Reading side-chain swaps in a minibinder for an N-acetyltransferase domain

The target is an N-acetyltransferase domain-containing protein from Rhodobacterales. Its binding site is a patch of beta strands and adjoining loops, approached by two helices of a 72-residue minibinder. All structures and binding effects here are inferred by computation, not observed in experiments.

Target sequence: MTINNLESESKKLALIHSLCFEKHPPPYSENTIQGFLKDKNYHLVKEEEKGFALARVIENVSELITLAVVPEFRRSGIANKLLCELIEKIKILGANQFTLEVAENNTPAINLYRKFNFQSLHRRKNYFSNKQDCLDAIVFIKLL

Starting binder: MKKEELKKIKEAFEIVQELLNEYYDKIKEIKKSEDANSEKGQKQLKKFQRIYYILMQLAVKYFLKIQKLKKQ

Predicted complex (target, then binder):
């Protein structure tokens, strides 16, 4: 991937991410995404202009970094497709563990991950909250 | 006998889960600190990240053991 293609791709993905996320997590900057795309341990799957997913794979261990689907295309199966494609990709790369982190109040994402046989491994306390509330995160694991 | 073994493994798993939270917080604090980009801060960050990785693998081992003991 050339430097100009990398910058163009990073802009597109950052825009998609910003349409999906505000606080938990905050949107990734263009520079952050560019860093992911330069790093050989990060792996991208995408559905042109509709969504993308990123995973980090180091040896047998993988982590979902983000799964973003543009709101207008939610409920169209794109999140399922992206997650299926990503899982197949990281299995080929040798991953046998796939973890992710999700806010406890993100019911749609939790339902999706349980459909893909992710199971709760532990709970991270006092994640991101406004000044009035503490919000936990659930760490899920899928064995590949 | 199976109940007692499961109880002991669940207790160990809970300890590992608390250690995971502790080291996650240590990593967050370094990343927020003024020392985040210093040589000293980066060395400490790598140490805590390695410990966190080891704890995660231990958590997975206990998780698997608990699942096996729940199955007949």
């Amino acid at each position: 991937m050339t430097i100009n293609n990398l910058e163009s791709e990073s802009k597109k993905l950052a825009l998609i991410h910003s349409l999906c996320f505000e606080k938990h997590p905050p949107p990734y900057s263009e520079n952050t995404i560019q860093g992911f795309l330069k790093d050989k341990n990060y792996h991208l799957v995408k559905e042109e202009e509709k969504g993308f997913a990123l995973a980090r794979v180091i040896e047998n261990v993988s982590e979902l970094i983000t799964l973003a689907v543009v709101p207008e295309f939610r409920r169209s199966g794109i999140a399922n497709k992206l997650l299926c494609e990503l899982i197949e990709k990281i299995k080929i790369l040798g991953a046998n563990q796939f973890t992710l982190e999700v806010a406890e109040n993100n019911t749609p994402a939790i339902n999706l991950y349980r459909k893909f046989n992710f199971q709760s491994l532990h709970r991270r306390k006092n994640y991101f909250s406004n000044k009035q509330d503490c919000l936990d995160a659930i760490v899920f694991i899928k064995l590949l | 006998m199976k109940k007692e073994e499961l109880k002991k493994i669940k207790e160990a798993f809970e300890i590992v889960q608390e250690l995971l939270n502790e080291y996650y917080d240590k990593i967050k604090e370094i990343k927020k600190s003024e020392d985040a980009n210093s040589e000293k801060g980066q060395k400490q960050l790598k140490k805590f990240q390695r410990i966190y990785y080891i704890l995660m693998q231990l958590a997975v081992k206990y998780f698997l053991k608990i699942q096996k003991l729940k199955k007949q």

The binder's first helix follows the target from Leu121 to Tyr127, while its second reaches target Val61, Gln97, Gln119, Ile141 and Leu143. Each design makes one swap in the parent, meaning the best design so far.

Y53N, in the second helix, is predicted to disfavor binding. Binder Tyr53 rests against target Val61, whereas asparagine finds no steady partner, and the hydrogen bond from binder Gln57 to target Gln97 also disappears. The shorter, polar side chain probably cannot cover the valine. The parent stays.

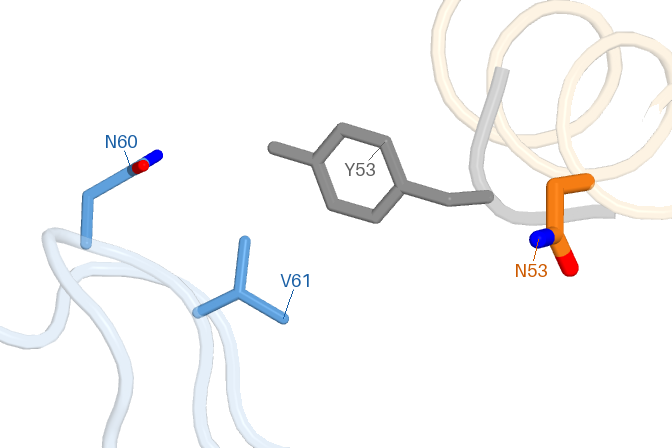
Y53N near target Asn60 and Val61, with the old side chain gray, the new one orange and target residues blue. Here and below, any dashes link polar atoms that lie close in one sampled model; the text goes by what most predictions agree on, which may be fewer bonds.

If N21W is introduced, the predicted verdict is severe impairment. Asn21, in the binder's first helix, hydrogen-bonds to the backbone of target Arg123. With tryptophan there is no reliable bound structure to inspect, but a bulky ring plausibly fits badly so near the target's backbone. The swap is dropped.

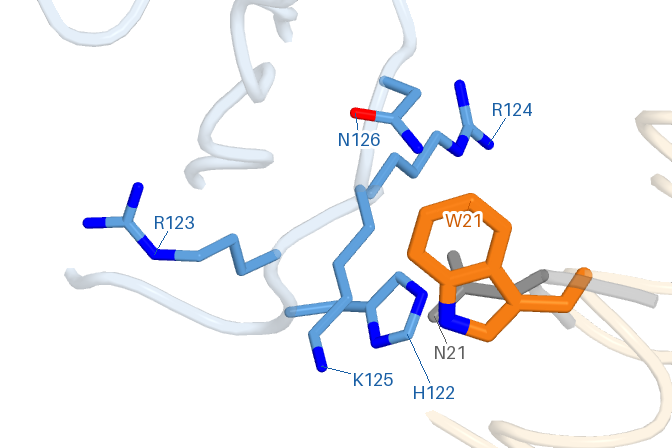
N21W beside target His122 through Asn126.

My guess from the modelling is that Y24T strengthens binding. Tyr24, in the binder's first helix, leans on target Arg124 and Tyr127; threonine instead hydrogen-bonds to Arg124. Binder Asn21 now touches target Lys125, and binder Met56 meets target Val139, suggesting that the smaller side chain lets the helices settle closer. This design becomes the parent.

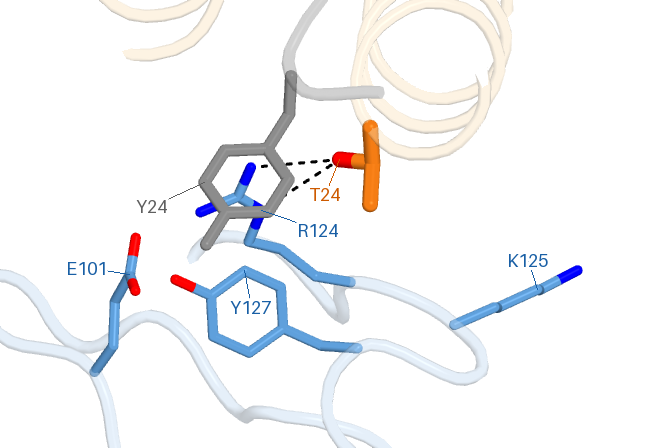
Y24T with target Glu101, Arg124, Lys125 and Tyr127.

The computed call for Q57A is a large loss. Gln57, in the binder's second helix, hydrogen-bonds to target Gln97, which alanine's methyl group cannot do. No dependable pose emerges, so the missing bond is only a likely cause. Glutamine stays.

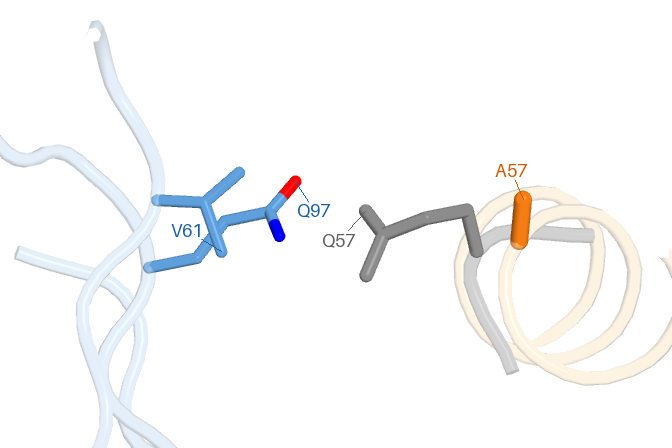
Q57A with target Val61 and Gln97.

F63I, further along the second helix, is expected to disfavor binding. Binder Phe63 spans target Gln119, Leu121 and Ile141, but isoleucine reaches only Gln119. Despite new contacts elsewhere, binder Asn21 loses its bonds to the target backbone. Hydrophobicity alone seems a poor substitute for a broad ring, and the swap is discarded.

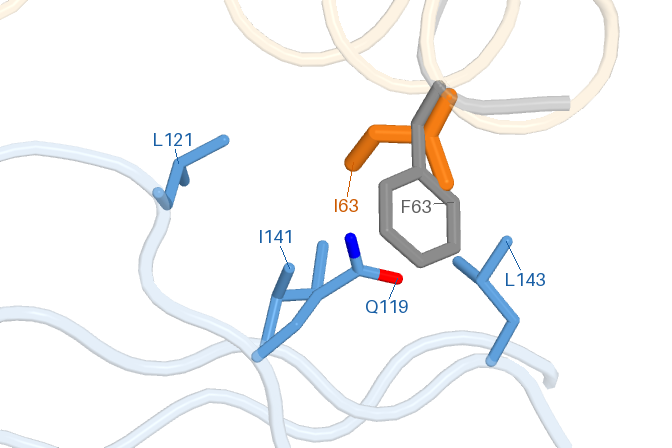
F63I with target Gln119, Leu121, Ile141 and Leu143, the old binder laid onto the new pose.

With K28N, the modelled verdict is improvement. Both lysine and asparagine at this first-helix position hydrogen-bond to the backbone of target Asn126, though the shorter asparagine may do so with less loss of flexibility. Binder Thr24 gains contact with target Tyr127 and binder Gln57 with target Val61, while binder Asn21 gives up its bond to target Arg123. The swap is carried forward.

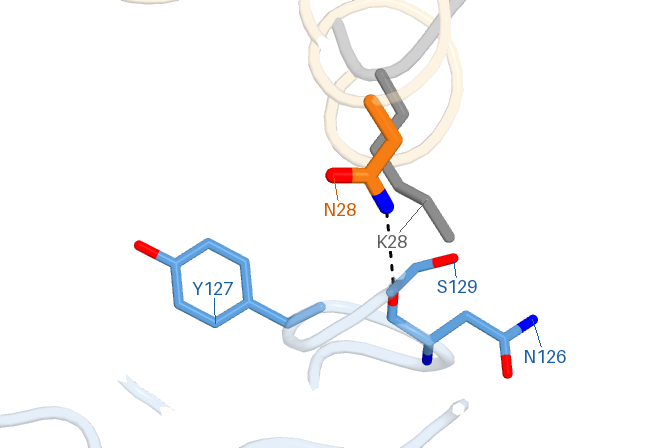
K28N with target Asn126, Tyr127 and Ser129.

I expect L20T to weaken binding greatly. Leu20, in the binder's first helix, lies against target His122. Threonine keeps that contact and adds a hydrogen bond to it, although binder Gln57 leaves target Val61. These contacts hardly explain so large a drop; perhaps leucine's nonpolar bulk matters more than the new bond. The parent is kept.

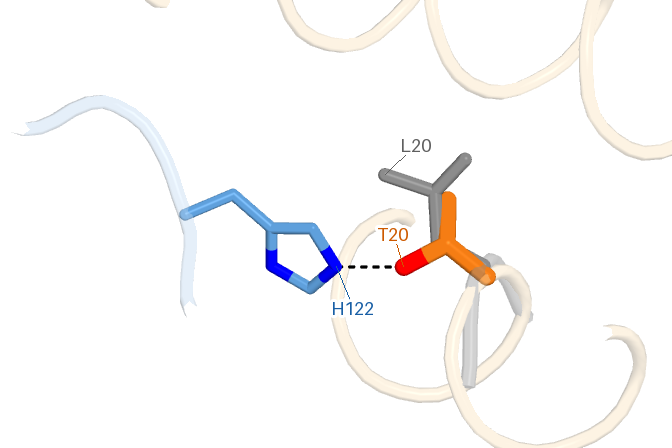
L20T beside target His122.

The predicted call for Y52D is a gain. Tyr52, in the binder's second helix, touches and hydrogen-bonds to target Arg124. Aspartate makes a salt bridge instead, and its negative charge probably suits the positive arginine better than a neutral hydroxyl does. Binder Asn21 also acquires a hydrogen bond to target His122. This is the new parent.

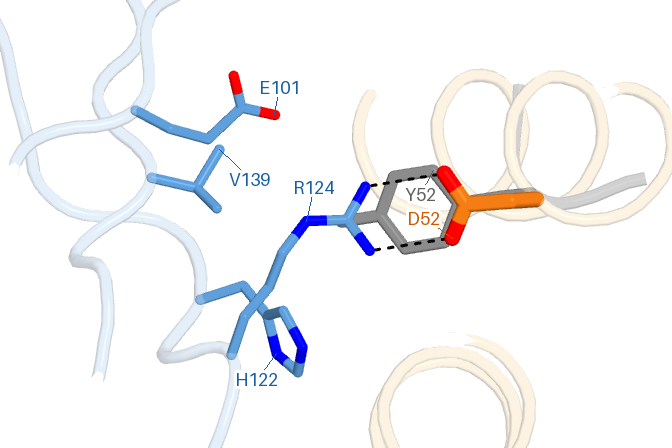
Y52D with target Glu101, His122, Arg124 and Val139.

N21S is computed to disfavor binding strongly. Binder Asn21 now hydrogen-bonds to target His122 and to the backbone of target Lys125, against which it also rests. Serine only grazes His122, and binder Lys32 stops leaning on target Ser129. Taken with the tryptophan result, this suggests a need for asparagine's particular reach and amide group, so asparagine remains.

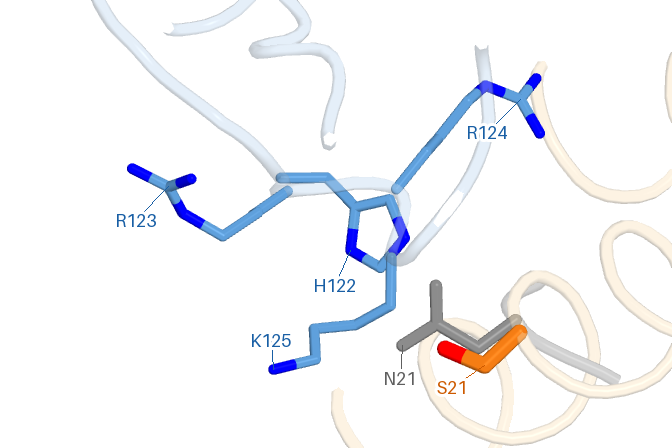
N21S with target His122, Arg123, Arg124 and Lys125.

If L19K is introduced, the predicted verdict is essentially no change. Neither leucine nor lysine at this first-helix position holds a steady contact with the target, so the added charge presumably has nothing to engage. The parent stands.

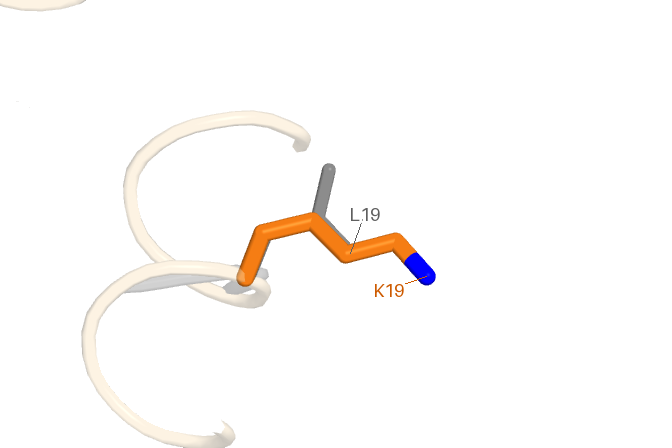
L19K, with no target residue close enough to draw.

My reading of the prediction is that Q17L weakens binding. Gln17, in the binder's first helix, hydrogen-bonds to the backbone of target Leu121 and lies against target His122. Leucine keeps the His122 contact but has no polar group to make the bond. Binder Leu20 also parts from His122, and binder Asn21 from target Lys125, so the disturbance appears to travel along the helix. The swap is set aside.

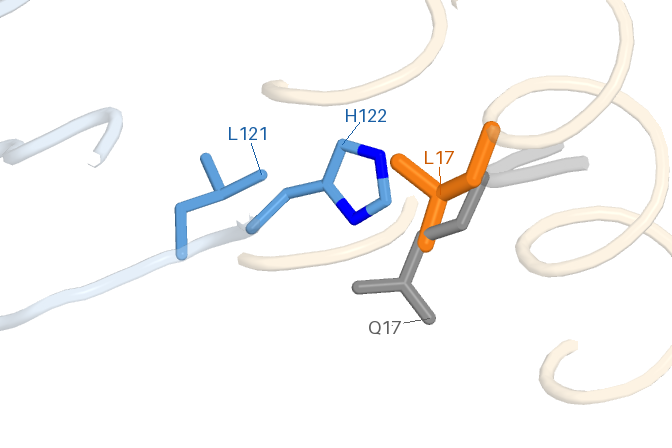
Q17L with target Leu121 and His122.

The modelled call for Q17Y is a loss. Tyrosine spreads over target Leu121, His122 and Arg124, but lacks glutamine's backbone bond. Binder Phe13 and Glu14 pick up His122 while binder Leu20 and Asn21 let go of it. Both replacements at position 17 sacrifice the same bond, which suggests that extra surface cannot make up for it. Glutamine is retained.

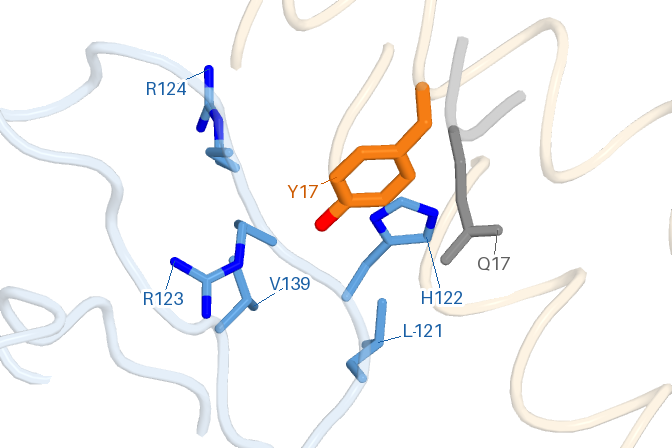
Q17Y with target Leu121 through Arg124 and Val139.

A59W, in the second helix, is predicted to disfavor binding sharply. Binder Ala59 only brushes target Leu121, whereas tryptophan presses on Leu121 and His122. Binder Gln17 loses its hold on both, and binder Leu20 loses His122. The large ring seems to crowd out the first helix, and the parent is unchanged.

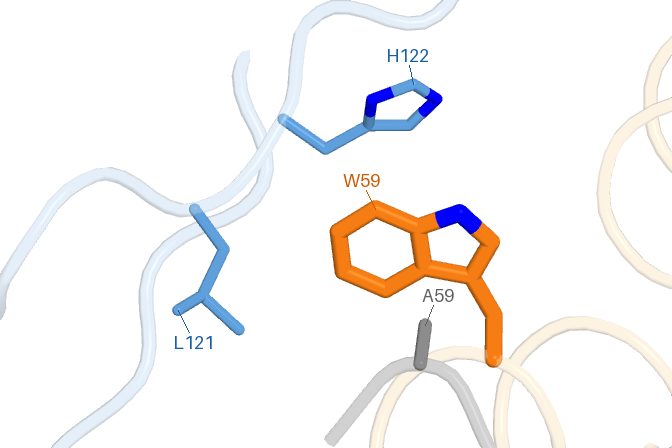
A59W with target Leu121 and His122.

For L64R, the computed verdict is improvement. Leu64, in the binder's second helix, touches target Leu143. Arginine preserves this contact and hydrogen-bonds to both the side chain and backbone of target Asn96, while binder Phe63 also reaches Leu143. A long carbon stem with a polar tip plausibly suits this junction of hydrophobic strand and polar loop. The design takes over as parent.

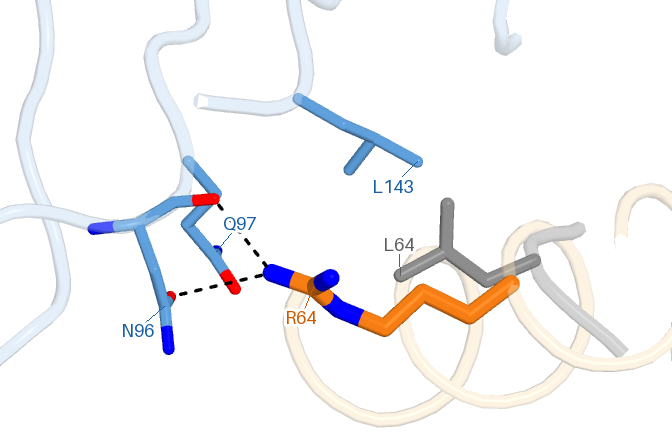
L64R with target Asn96, Gln97 and Leu143.

My guess, going by the model, is that V16T leaves binding about the same. Valine and threonine have similar shapes, and neither steadily touches the target from this first-helix position. Valine stays.

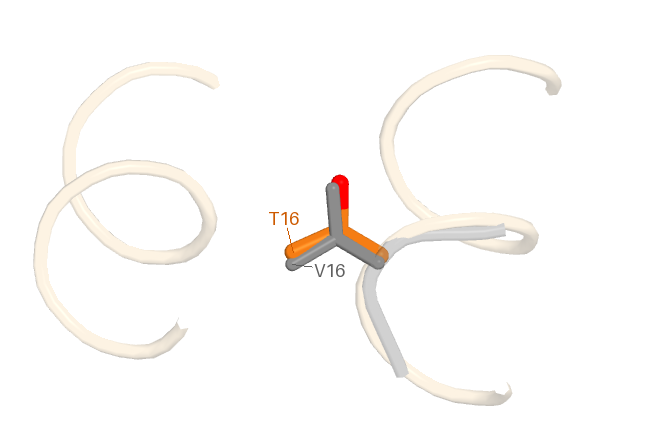
V16T, with no target residue within drawing range.

The predicted call for F13L is no real change. Phe13, in the binder's first helix, touches target Leu121, and leucine loses that contact. Binder Ala59 now rests on Leu121, which may compensate. The swap is not kept.

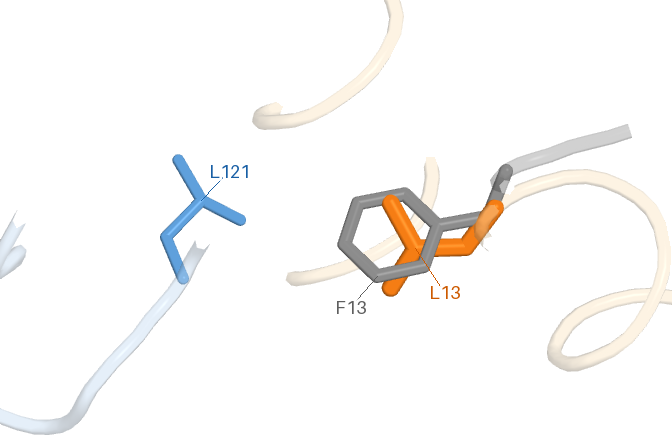
F13L near target Leu121.

F63Y is modelled as roughly neutral for binding. Tyrosine keeps binder Phe63's contacts with target Leu121, Ile141 and Leu143, losing only Gln119. Set beside the isoleucine result, this suggests that the ring's coverage of the hydrophobic patch is what counts. The parent stays.

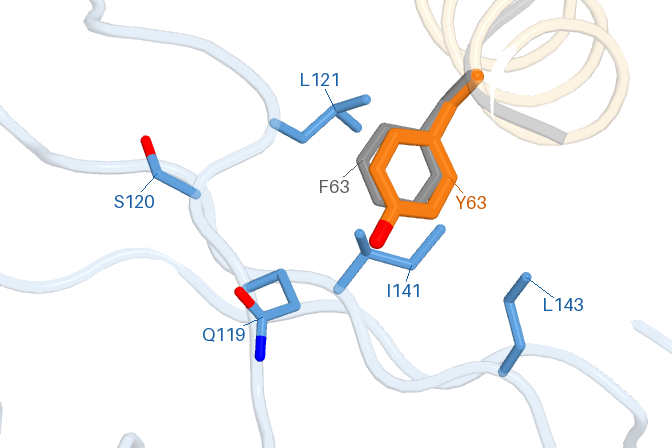
F63Y with target Gln119, Ser120, Leu121, Ile141 and Leu143.

The best design overall carries Y24T/K28N/Y52D/L64R. It is predicted to bind far better than the starting binder, and its interface is modelled with confidence.

Final binder: MKKEELKKIKEAFEIVQELLNEYTDKINEIKKSEDANSEKGQKQLKKFQRIDYILMQLAVKYFRKIQKLKKQ

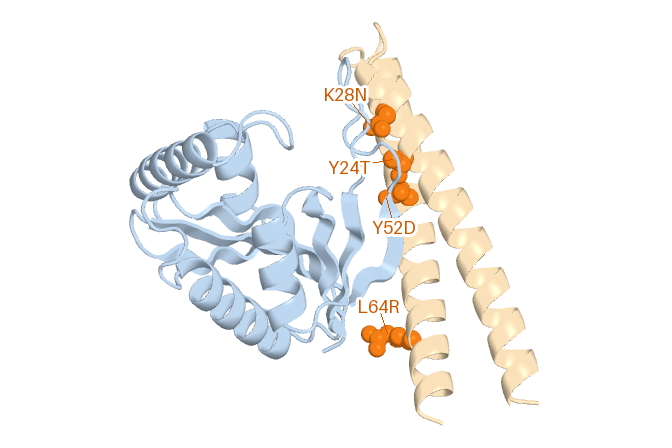
The final complex, with the target pale blue, the binder pale orange and side chains that differ from the start as orange spheres.

Along the binder's first helix, the predictions favor amides that reach the target's backbone: Gln17 for target Leu121, Asn21 for target Lys125 and Asn28 for target Asn126. Target His122 is well served by binder Asn21 and the nonpolar Leu20. For target Arg124, they favor compact polar partners over tyrosines, with threonine at binder position 24 and negatively charged aspartate at 52.

Along the second helix, they favor keeping Tyr53 rather than asparagine, Gln57 to bond with target Gln97, an aromatic ring at 63 over target Leu121, Ile141 and Leu143, and arginine at 64 to reach target Asn96. Binder Met56 and Val60 add nonpolar contact but are untested, while positions 13, 16 and 19 tolerate the swaps tried.

The predictions argue against bulky rings at binder positions 17, 21 and 59, against shortening 20, 21 or 57, and against trading Gln17's backbone bond for more hydrophobic surface. A new contact is worth weighing against whatever its neighbors lose.